Interviewer: How does an antibody grip a surface crowded with carboxylates, which are costly to pull out of water, while also covering the nonpolar side chains between them? That is the problem at this site on a DUF2795 domain-containing protein from Halosimplex.

The target sequence, possibly one domain of that protein, is: MELELAELGEYLEQFDYPTERDELAAACGGVELRLAEGERNLGDLLAGAHTDRFDSADDAYTAVQNDLPREAVGEPYQSEGEGD

The starting antibody Fv is: VH: QVQLKESGPGLVAPSQSLSITCTVSGFSLTSHHVNWVRQPPGKGLEWLGMILSSGRTYYNSALKSRLSISKDNSKSQVFLKMNSLHTDDTARYYCARRSGGKKVYWGQGTTLTVSS VL: DIQMTQSPASLSASVGETVTITCRASGNVVNLVAWYQQKQGKSPQLLVYYASLLGDGVPSRFSGSGSGTQYSLKINSLQPEDFGSYYCQHNFPFTSTFGGGTKLEIK

Backbone model:
């Protein structure tokens, strides 16, 4: 199953929180996140988080964003000072 | 301790509307989703819908024209409404909450009989 | 909505046997599948979540497997307390559907 990056936040909201990182990673192992440059497995991105659990969908979303290489996300406003 | 308890009218005539309340304790409705499930006598489980912690709702597509789920976070109550009742809506109605997937808390259920 | 076709509808087995119950989804449910046991007159109890993870306190003789559209619940070394009804459920995406159920009777 393929998921657009813009849909990620809503997709993560369907899960029940708090949840263990590795369990949510397993639940998302069948999901490929479409990026500007290729795709990444959502389960793998969640498993790479630096925390053992997520307390909310926002926490899980942030963990995925932190695990993405910058060139793969198509560089929105997140670059410092570039939104000018 | 997490608890859910359903309360409803028990007996309702056909064509009327149902309102069932799920009262929760031990958790906040702003942090957890609540599901509604029913079971007709001697038959299987049927998922009705869900209200997310955010208030967004999702419904069984076969029933969505007759269903409405809402909540009052401050009263720890979730509401199920169903319009245009039929006798085959006779069932035990449950509310339920999952905990990270690994556990599901169920209410004891409340029986609705639709009969003239 | 994605449908779950559960089989068999009923099953008789002896204590000590191994039984398997299957569910076929009408579309890919990406392992968001749960299995429940229900004793007569009681609320359902979670056995398996995310296709293969055991719920809290569930005996290790229960196991779930599958991917895509095909999922199974296996009960090794059937015990007298395992008699009852079993349901699969998918939770993907945002909505849910239960299988039709399997009534397990102990000979």
């Amino acid at each position: 199953m393929e998921l657009e990056l813009a849909e990620l936040g809503e997709y993560l909201e369907q899960f029940d929180y708090p949840t263990e990182r590795d369990e949510l990673a397993a639940a998302c192992g069948g999901v490929e996140l479409r990026l500007a440059e290729g795709e990444r497995n959502l389960g793998d991105l969640l498993a790479g988080a630096h925390t053992d659990r997520f307390d909310s969908a926002d926490d899980a979303y942030t963990a995925v964003q932190n695990d993405l290489p910058r060139e793969a996300v198509g560089e929105p406003y997140q670059s410092e000072g570039e939104g000018d | 301790q997490v608890q859910l308890k359903e309360s409803g009218p028990g007996l309702v005539a056909p064509s009327q509307s149902l309102s069932i309340t799920c009262t929760v304790s031990g958790f906040s409705l702003t942090s957890h989703h609540v599901n509604w499930v029913r079971q007709p006598p001697g038959k299987g489980l049927e998922w009705l819908g869900m209200i997310l912690s955010s208030g967004r709702t999702y419904y069984n597509s076969a029933l969505k024209s007759r269903l409405s789920i809402s909540k009052d976070n401050s009263k720890s109550q979730v509401f199920l409404k169903m319009n245009s009742l039929h006798t085959d809506d006779t069932a035990r109605y449950y509310c339920a909450r999952r905990s990270g997937g690994k556990k599901v808390y169920w209410g004891q259920g409340t029986t609705l009989t639709v009969s003239s | 909505d994605i449908q779950m076709t559960q089989s068999p509808a009923s099953l008789s087995a002896s204590v000590g046997e191994t039984v398997t119950i299957t569910c076929r989804a009408s579309g890919n449910v990406v392992n968001l599948v749960a299995w429940y046991q229900q004793k007569q007159g009681k609320s359902p109890q979670l056995l398996v979540y995310y296709a293969s993870l055991l719920g809290d306190g569930v005996p290790s003789r229960f196991s779930g497997s599958g991917s895509g559209t095909q999922y199974s619940l296996k009960i090794n070394s059937l015990q007298p307390e395992d008699f009852g009804s079993y349901y699969c459920q998918h939770n993907f995406p945002f909505t849910s559907t239960f299988g039709g159920g399997t009534k397990l009777e102990i000979k």

Designer: The structures, and every verdict on whether binding rises, falls or holds, are computed rather than measured. Numbering is sequential along each chain. Binder residues carry VH or VL, and all others belong to the target. Each step builds on the best design so far, called the reference.

Interviewer: We begin with VH S99G, VH G100S and VL P93L. VH Ser99 has no steady contact, VH Gly100 brushes target Asp16, Pro18, Thr19 and Glu23, and VL Pro93 grazes Gln14. The variant and the start bind about equally: true or false?

Designer: False; the variant is predicted to bind better and becomes the reference. The new VH residues touch only lightly. VL Leu93, in CDR-L3, rests against Tyr11 and makes a backbone hydrogen bond to Gln14, taking over contacts from VL Phe92 and VL Phe94. Removing proline frees a backbone NH, which may help, though no replacement is isolated.

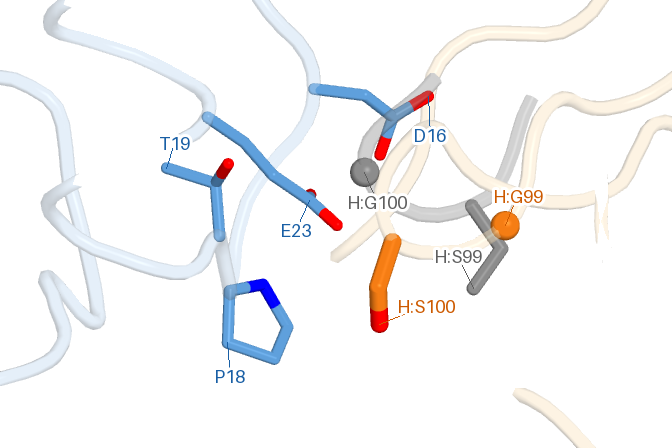
VH G100S and S99G near target Asp16, Pro18, Thr19 and Glu23, with old side chains gray, new ones orange and target residues blue. Dashes in these pictures mark polar contacts in a single prediction; the text goes by what most predictions agree on, which may be fewer bonds.

Interviewer: Next come VH H33N, VL L32I and VL Y50N. VH His33 hydrogen-bonds to the Glu13 backbone, VL Leu32 covers Phe15 and Ala27, and VL Tyr50 lies against Glu23 and Ala27. Is affinity enhanced?

Designer: No, predicted affinity is greatly diminished. No reliable bound arrangement emerges, so I can only suspect that too many supports change at once.

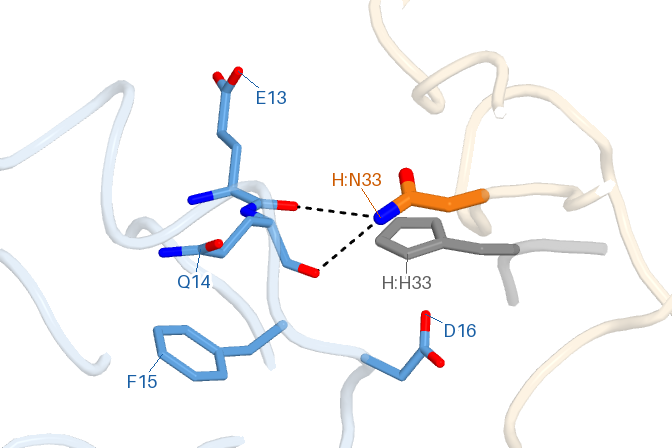
VH H33N beside target Glu13, Gln14, Phe15 and Asp16.

Interviewer: What happens with VH S100D and VL L32I? The serine skims Pro18, Thr19 and Glu23, while the leucine sits on Phe15 and Ala27.

Designer: Predicted binding deteriorates. Isoleucine keeps Phe15 but loses Ala27, perhaps because it branches closer to the backbone. Aspartate keeps the light contacts, bringing a negative charge near Glu23. Either could be responsible.

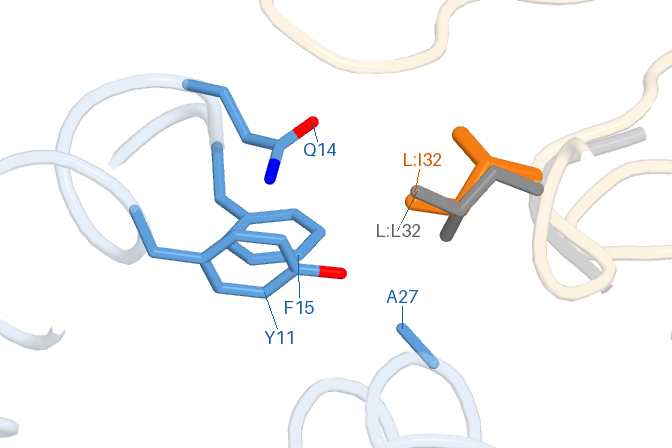
VL L32I with target Tyr11, Gln14, Phe15 and Ala27.

Interviewer: Take VH L52Y, VH G101R and VL N28F. The leucine has no stable partner, the glycine grazes Glu23, and the asparagine grazes Met1. I claim binding stays about equal.

Designer: False; it is computed to be far worse, with no dependable complex. All three side chains grow, so crowding is possible, but there are no contacts to confirm it.

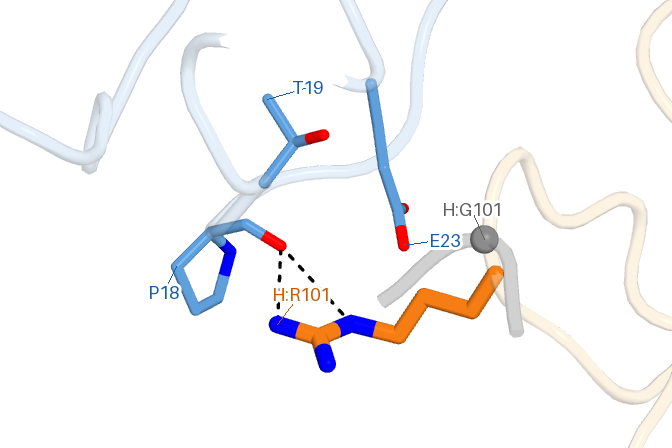
VH G101R near target Pro18, Thr19 and Glu23.

Interviewer: Do VH L52M, VL L32T and VL Y49F enhance affinity? VH Leu52 is unengaged, VL Leu32 covers Phe15 and Ala27, and the framework residue VL Tyr49 leans on Glu23 and hydrogen-bonds to it.

Designer: No, modelled affinity falls. Methionine reaches Glu13 and VL Tyr50 picks up Phe15, but threonine holds no steady contact, and phenylalanine lacks the hydroxyl that bonds to Glu23. Those losses probably outweigh the gains.

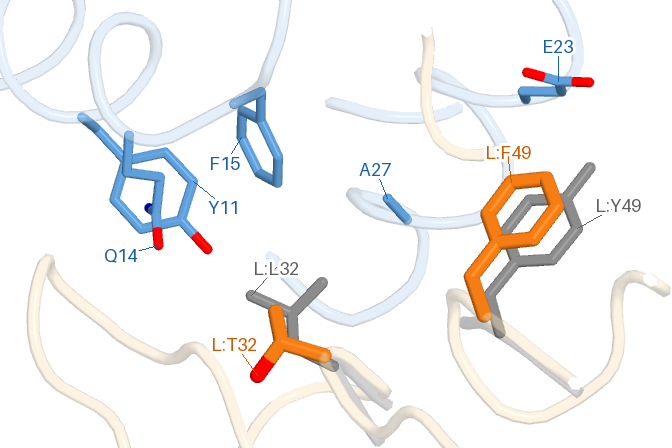
VL L32T and Y49F with target Tyr11, Gln14, Phe15, Glu23 and Ala27.

Interviewer: What becomes of binding with VH R98Y and VL F94L? The arginine lightly touches Phe15 and Asp16, and the phenylalanine spreads over Glu10, Glu13 and Gln14.

Designer: It is expected to deteriorate sharply, and the binder's placement becomes uncertain. Losing a positive charge near Asp16, or a broad ring against the helix, could explain that.

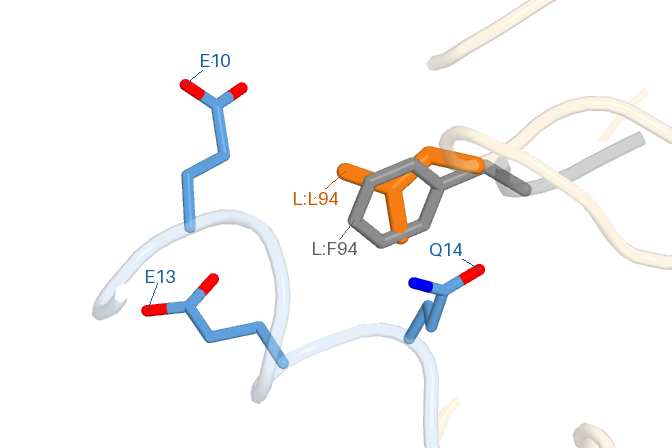
VL F94L beside target Glu10, Glu13 and Gln14.

Interviewer: Now consider VL Y50W, F92Y and F94Y. VL Tyr50 contacts Glu23 and Ala27, VL Phe92 contacts Met1, and VL Phe94 contacts Glu10, Glu13 and Gln14. About equal to the reference, true or false?

Designer: False; the prediction is far worse and offers no trustworthy structure. Staying aromatic is not enough, possibly because a larger ring or added hydroxyls fit poorly.

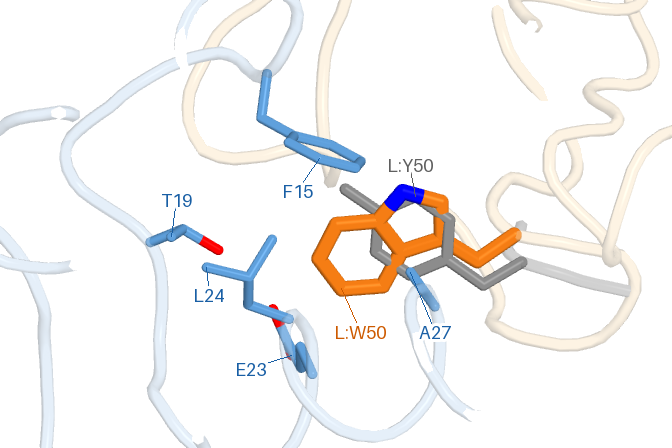
VL Y50W among target Phe15, Thr19, Glu23, Leu24 and Ala27.

Interviewer: Does combining VH H33N, VH G99S and VL V30F raise affinity? The histidine bonds to the Glu13 backbone, the glycine brushes Asp16, and the valine rests on Met1.

Designer: No, predicted affinity drops steeply. Yet asparagine keeps the hydrogen bond, serine still brushes Asp16, and phenylalanine adds Gly30. VH Lys102 loses its packing against Glu23, but other contacts appear, including a hydrogen bond from VH Tyr58 to Glu10. The contacts don't explain so large a drop.

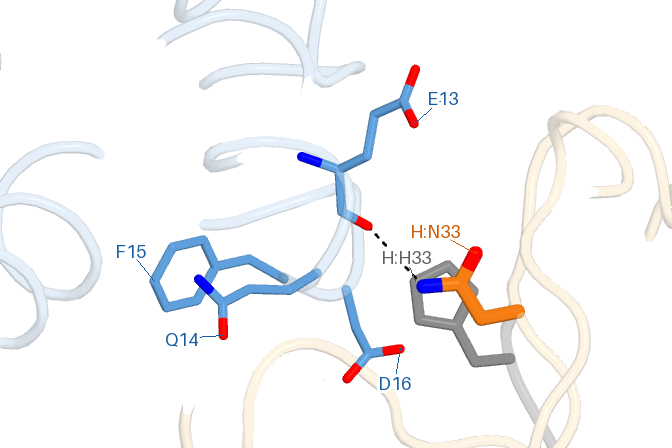
VH H33N with target Glu13, Gln14, Phe15 and Asp16.

Interviewer: What happens with VH R98Y, VH S100Y and VL Y50I? The arginine grazes Phe15 and Asp16, the serine skims Pro18, Thr19 and Glu23, and the tyrosine presses on Glu23 and Ala27.

Designer: Predicted binding stays level, and the reference stands. VH Tyr98 grazes Asp16, VH Tyr100 covers Phe15 and Ala27, and VL Ile50 meets Ala26 and Ala27. VH His33 gains hydrogen bonds to Asp16, while VH Lys102 loses its packing and salt bridge with Glu23. The gains and losses may cancel.

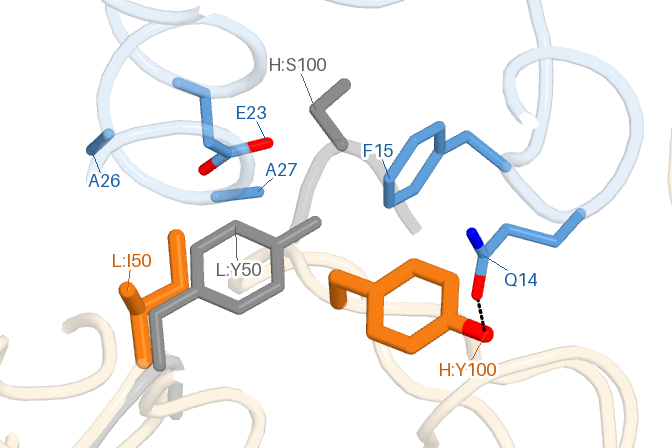
VH S100Y and VL Y50I near target Gln14, Phe15, Glu23, Ala26 and Ala27, with the old binder laid onto the new pose.

Interviewer: Try VH G101K, VH K102R and VL N91S. The glycine brushes Glu23, the lysine lies against it in a salt bridge, and the asparagine grazes Gln14. Is it true that binding stays about equal?

Designer: No, it is modelled as worse. VH Arg102 keeps the bridge but not the packing, VH Lys101 finds no steady partner, and VL Ser91 still grazes Gln14. Extra positive charge apparently is no automatic benefit, even on an acidic target.

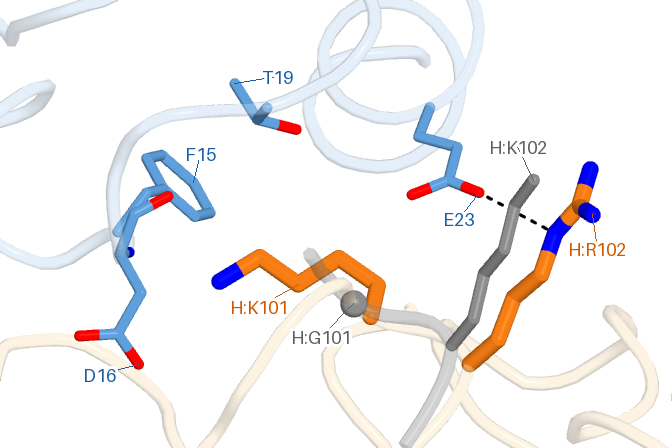
VH K102R and G101K near target Phe15, Asp16, Thr19 and Glu23.

Interviewer: Is affinity enhanced by VL V30M and VL Y49H, where valine touches Met1 and tyrosine packs and hydrogen-bonds with Glu23?

Designer: No, computed affinity is diminished. Methionine adds Gly30 and VL Tyr50 gains Phe15, but histidine hardly reaches Glu23. As with VL Y49F, the missing hydrogen bond is a plausible cost.

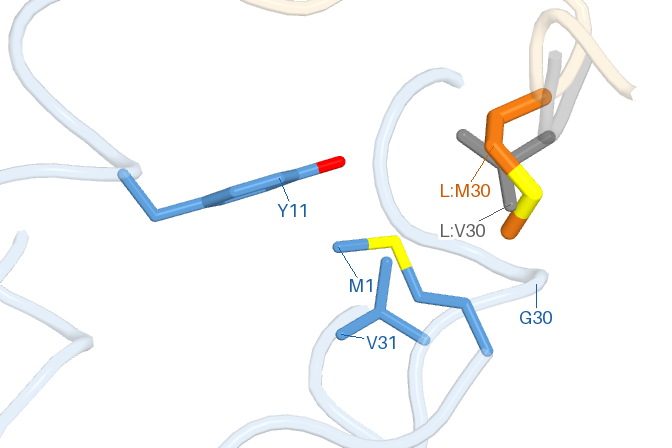
VL V30M with target Met1, Tyr11, Gly30 and Val31.

Interviewer: How does binding respond to VL V30Y and VL F92L? Both old residues rest against Met1.

Designer: It is predicted to deteriorate. Tyrosine contacts Met1 and Gly30 and bonds to the Met1 backbone, while leucine only brushes Met1 and Gln14. Added bulk at VL position 30 may be unwelcome despite its contacts, though the two effects aren't separated.

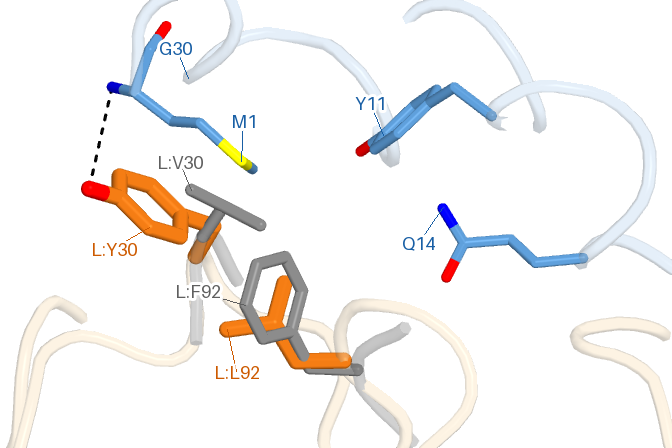
VL V30Y and F92L beside target Met1, Tyr11, Gln14 and Gly30.

Interviewer: Suppose VH H33Y, VL N91Y and VL F92Y. The old residues respectively bond to the Glu13 backbone, graze Gln14 and lean on Met1. Binding is about equal: true or false?

Designer: False; it is expected to be far worse, and no convincing complex forms. The tyrosines may overfill the interface, but that is conjecture.

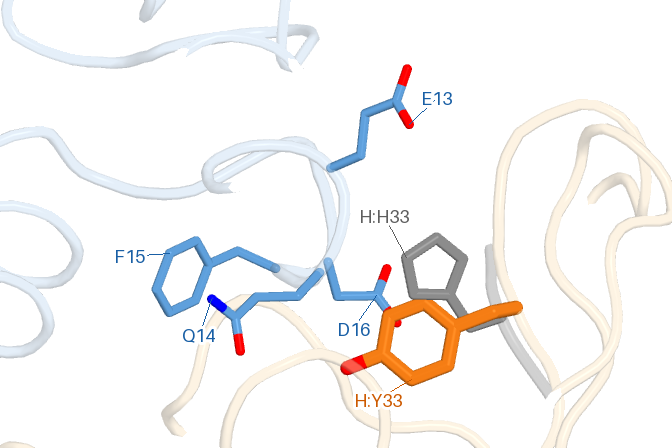
VH H33Y near target Glu13, Gln14, Phe15 and Asp16, with the variant laid onto the earlier design's pose.

Interviewer: Do VL L32I and VL Y50F improve on the reference? The leucine touches Phe15 and Ala27, the tyrosine Glu23 and Ala27.

Designer: No, predicted affinity is much lower. Phenylalanine keeps both partners and adds Phe15, but isoleucine again loses Ala27, and VH Lys102 stops packing against Glu23. That hints at a preference for leucine's shape without accounting for the size of the fall.

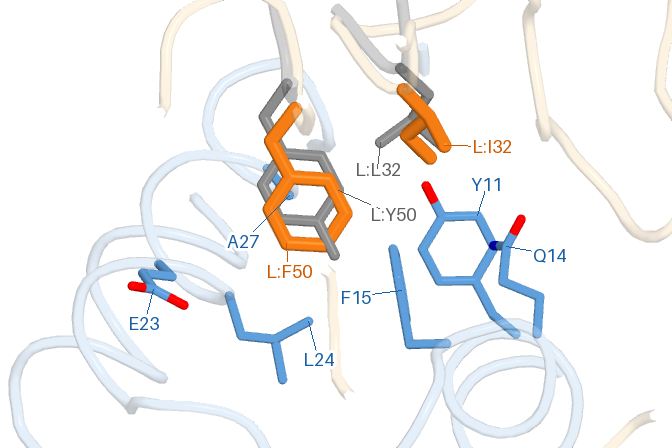
VL Y50F and L32I among target Tyr11, Gln14, Phe15, Glu23, Leu24 and Ala27.

Interviewer: What happens with VH L52A and VL V30H? The leucine has no lasting contact, and the valine sits on Met1.

Designer: Modelled binding deteriorates. Alanine is likewise unengaged and histidine still sits on Met1, so the contacts offer no explanation.

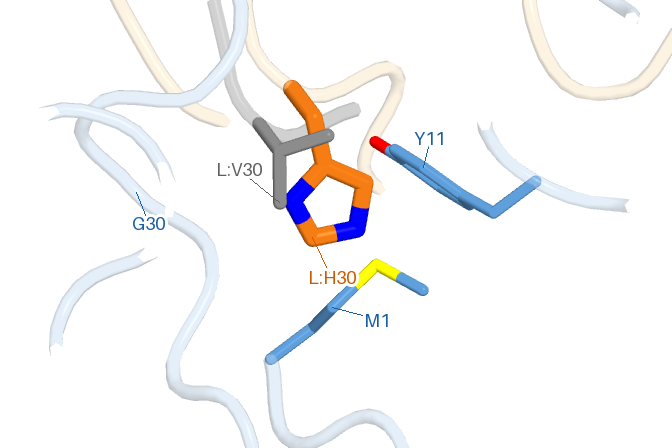
VL V30H near target Met1, Tyr11 and Gly30.

Interviewer: Take VH L52R, VL V29A and VL F92L. Of the old residues, only the phenylalanine has a steady partner, Met1. I claim the variant and the reference bind about equally.

Designer: False; the variant is predicted to bind better and becomes the reference. VH Arg52, in CDR-H2, forms a salt bridge with Glu13, VL Leu92 settles on Tyr11, and VL Ala29 stays unengaged. VL Tyr50 gains Phe15, while VH His33 loses its Glu13 bond and VL Phe94 loses Glu10. A charge that reaches a carboxylate plausibly helps, but the credit belongs to the set.

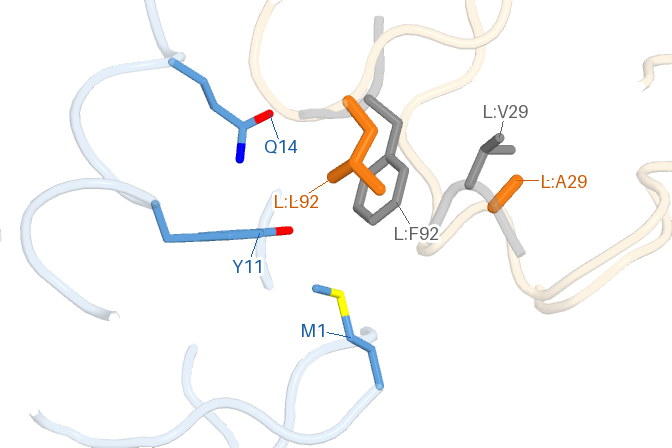
VL F92L and V29A with target Met1, Tyr11 and Gln14.

Interviewer: Do VH K102G and VL N91S enhance affinity? The lysine has its packing and salt bridge with Glu23, and the asparagine brushes Gln14.

Designer: Yes, predicted affinity is enhanced, and both replacements join the reference. Glycine has no steady contact and serine still brushes Gln14, so no new interaction explains it. Perhaps the bridge fails to repay the cost of desolvating and immobilizing lysine, or glycine relaxes CDR-H3. The serine may also contribute.

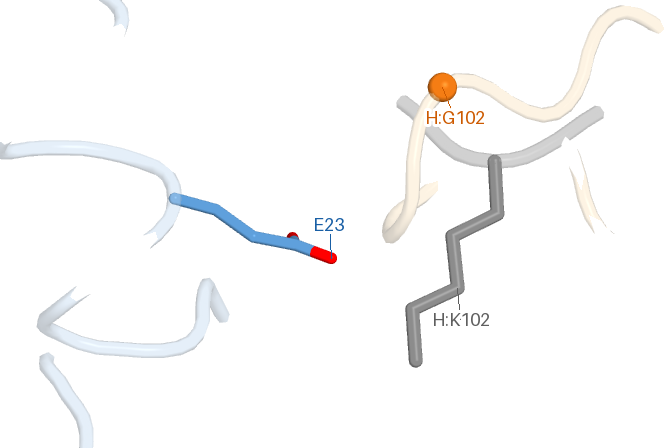
VH K102G beside target Glu23.

Interviewer: What happens with VH G101Y, VL N31S and VL F94T? The glycine grazes Glu23, the asparagine skims Ala26, Gly29 and Gly30, and the phenylalanine lies on Glu13 and Gln14.

Designer: Computed binding deteriorates badly, with no reliable placement, so the reference stays. Losing the ring or crowding the glycine's position would fit earlier steps, though neither is isolated.

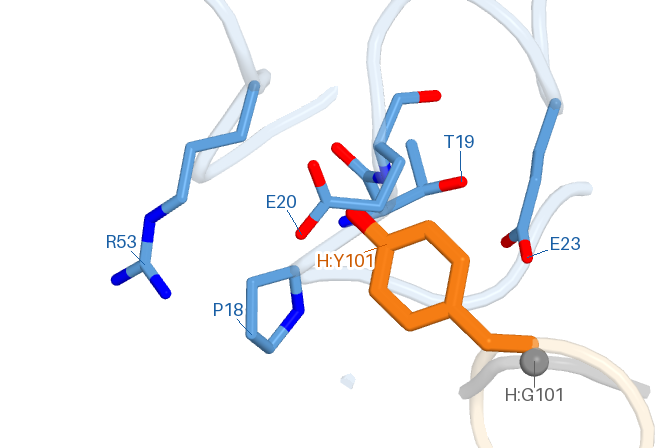
VH G101Y near target Pro18, Thr19, Glu20, Glu23 and Arg53, with the variant laid onto the earlier design's pose.

Interviewer: Which design comes out best overall?

Designer: The one carrying VH L52R, S99G, G100S and K102G with VL V29A, N91S, F92L and P93L. It is predicted to bind far better than the start, and its interface is modelled with confidence.

Its sequence is: VH: QVQLKESGPGLVAPSQSLSITCTVSGFSLTSHHVNWVRQPPGKGLEWLGMIRSSGRTYYNSALKSRLSISKDNSKSQVFLKMNSLHTDDTARYYCARRGSGGKVYWGQGTTLTVSS VL: DIQMTQSPASLSASVGETVTITCRASGNAVNLVAWYQQKQGKSPQLLVYYASLLGDGVPSRFSGSGSGTQYSLKINSLQPEDFGSYYCQHSLLFTSTFGGGTKLEIK

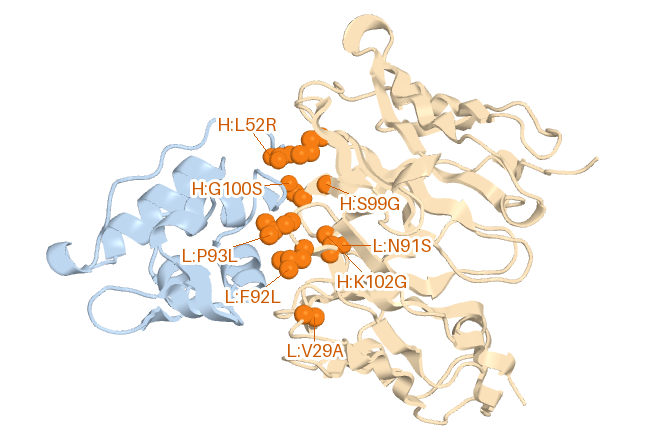
The whole final complex, with the target pale blue, the binder pale orange and side chains that differ from the start as orange spheres.

Interviewer: So what does this target want from a binder?

Designer: The predictions favor well-placed polar groups from VH. VH Arg52 pairs with Glu13, VH Arg98 pairs with Asp16 and bonds to the Gln14 backbone, and VH Ser100 bonds to the Pro18 backbone.

From VL they favor closely fitted nonpolar and aromatic side chains. VL Val30 meets Met1, VL Leu32 covers Phe15 and Ala27, and VL Leu92 and VL Leu93 share Tyr11, the latter also making a backbone bond to Gln14. VL Phe94 lies across Glu13 and Gln14. VL Tyr49, VL Tyr50 and VL Leu53 gather around Glu23, with the first supplying a hydrogen bond.

They disfavor combinations that enlarge VL Val30 or VH Gly101, or replace VL Leu32, VL Tyr49, VL Phe94 or VH His33, although none of these is changed alone. Nor do they reliably reward extra bulk or positive charge: at Glu23, the favored design keeps a tyrosine hydrogen bond and does without the salt bridge.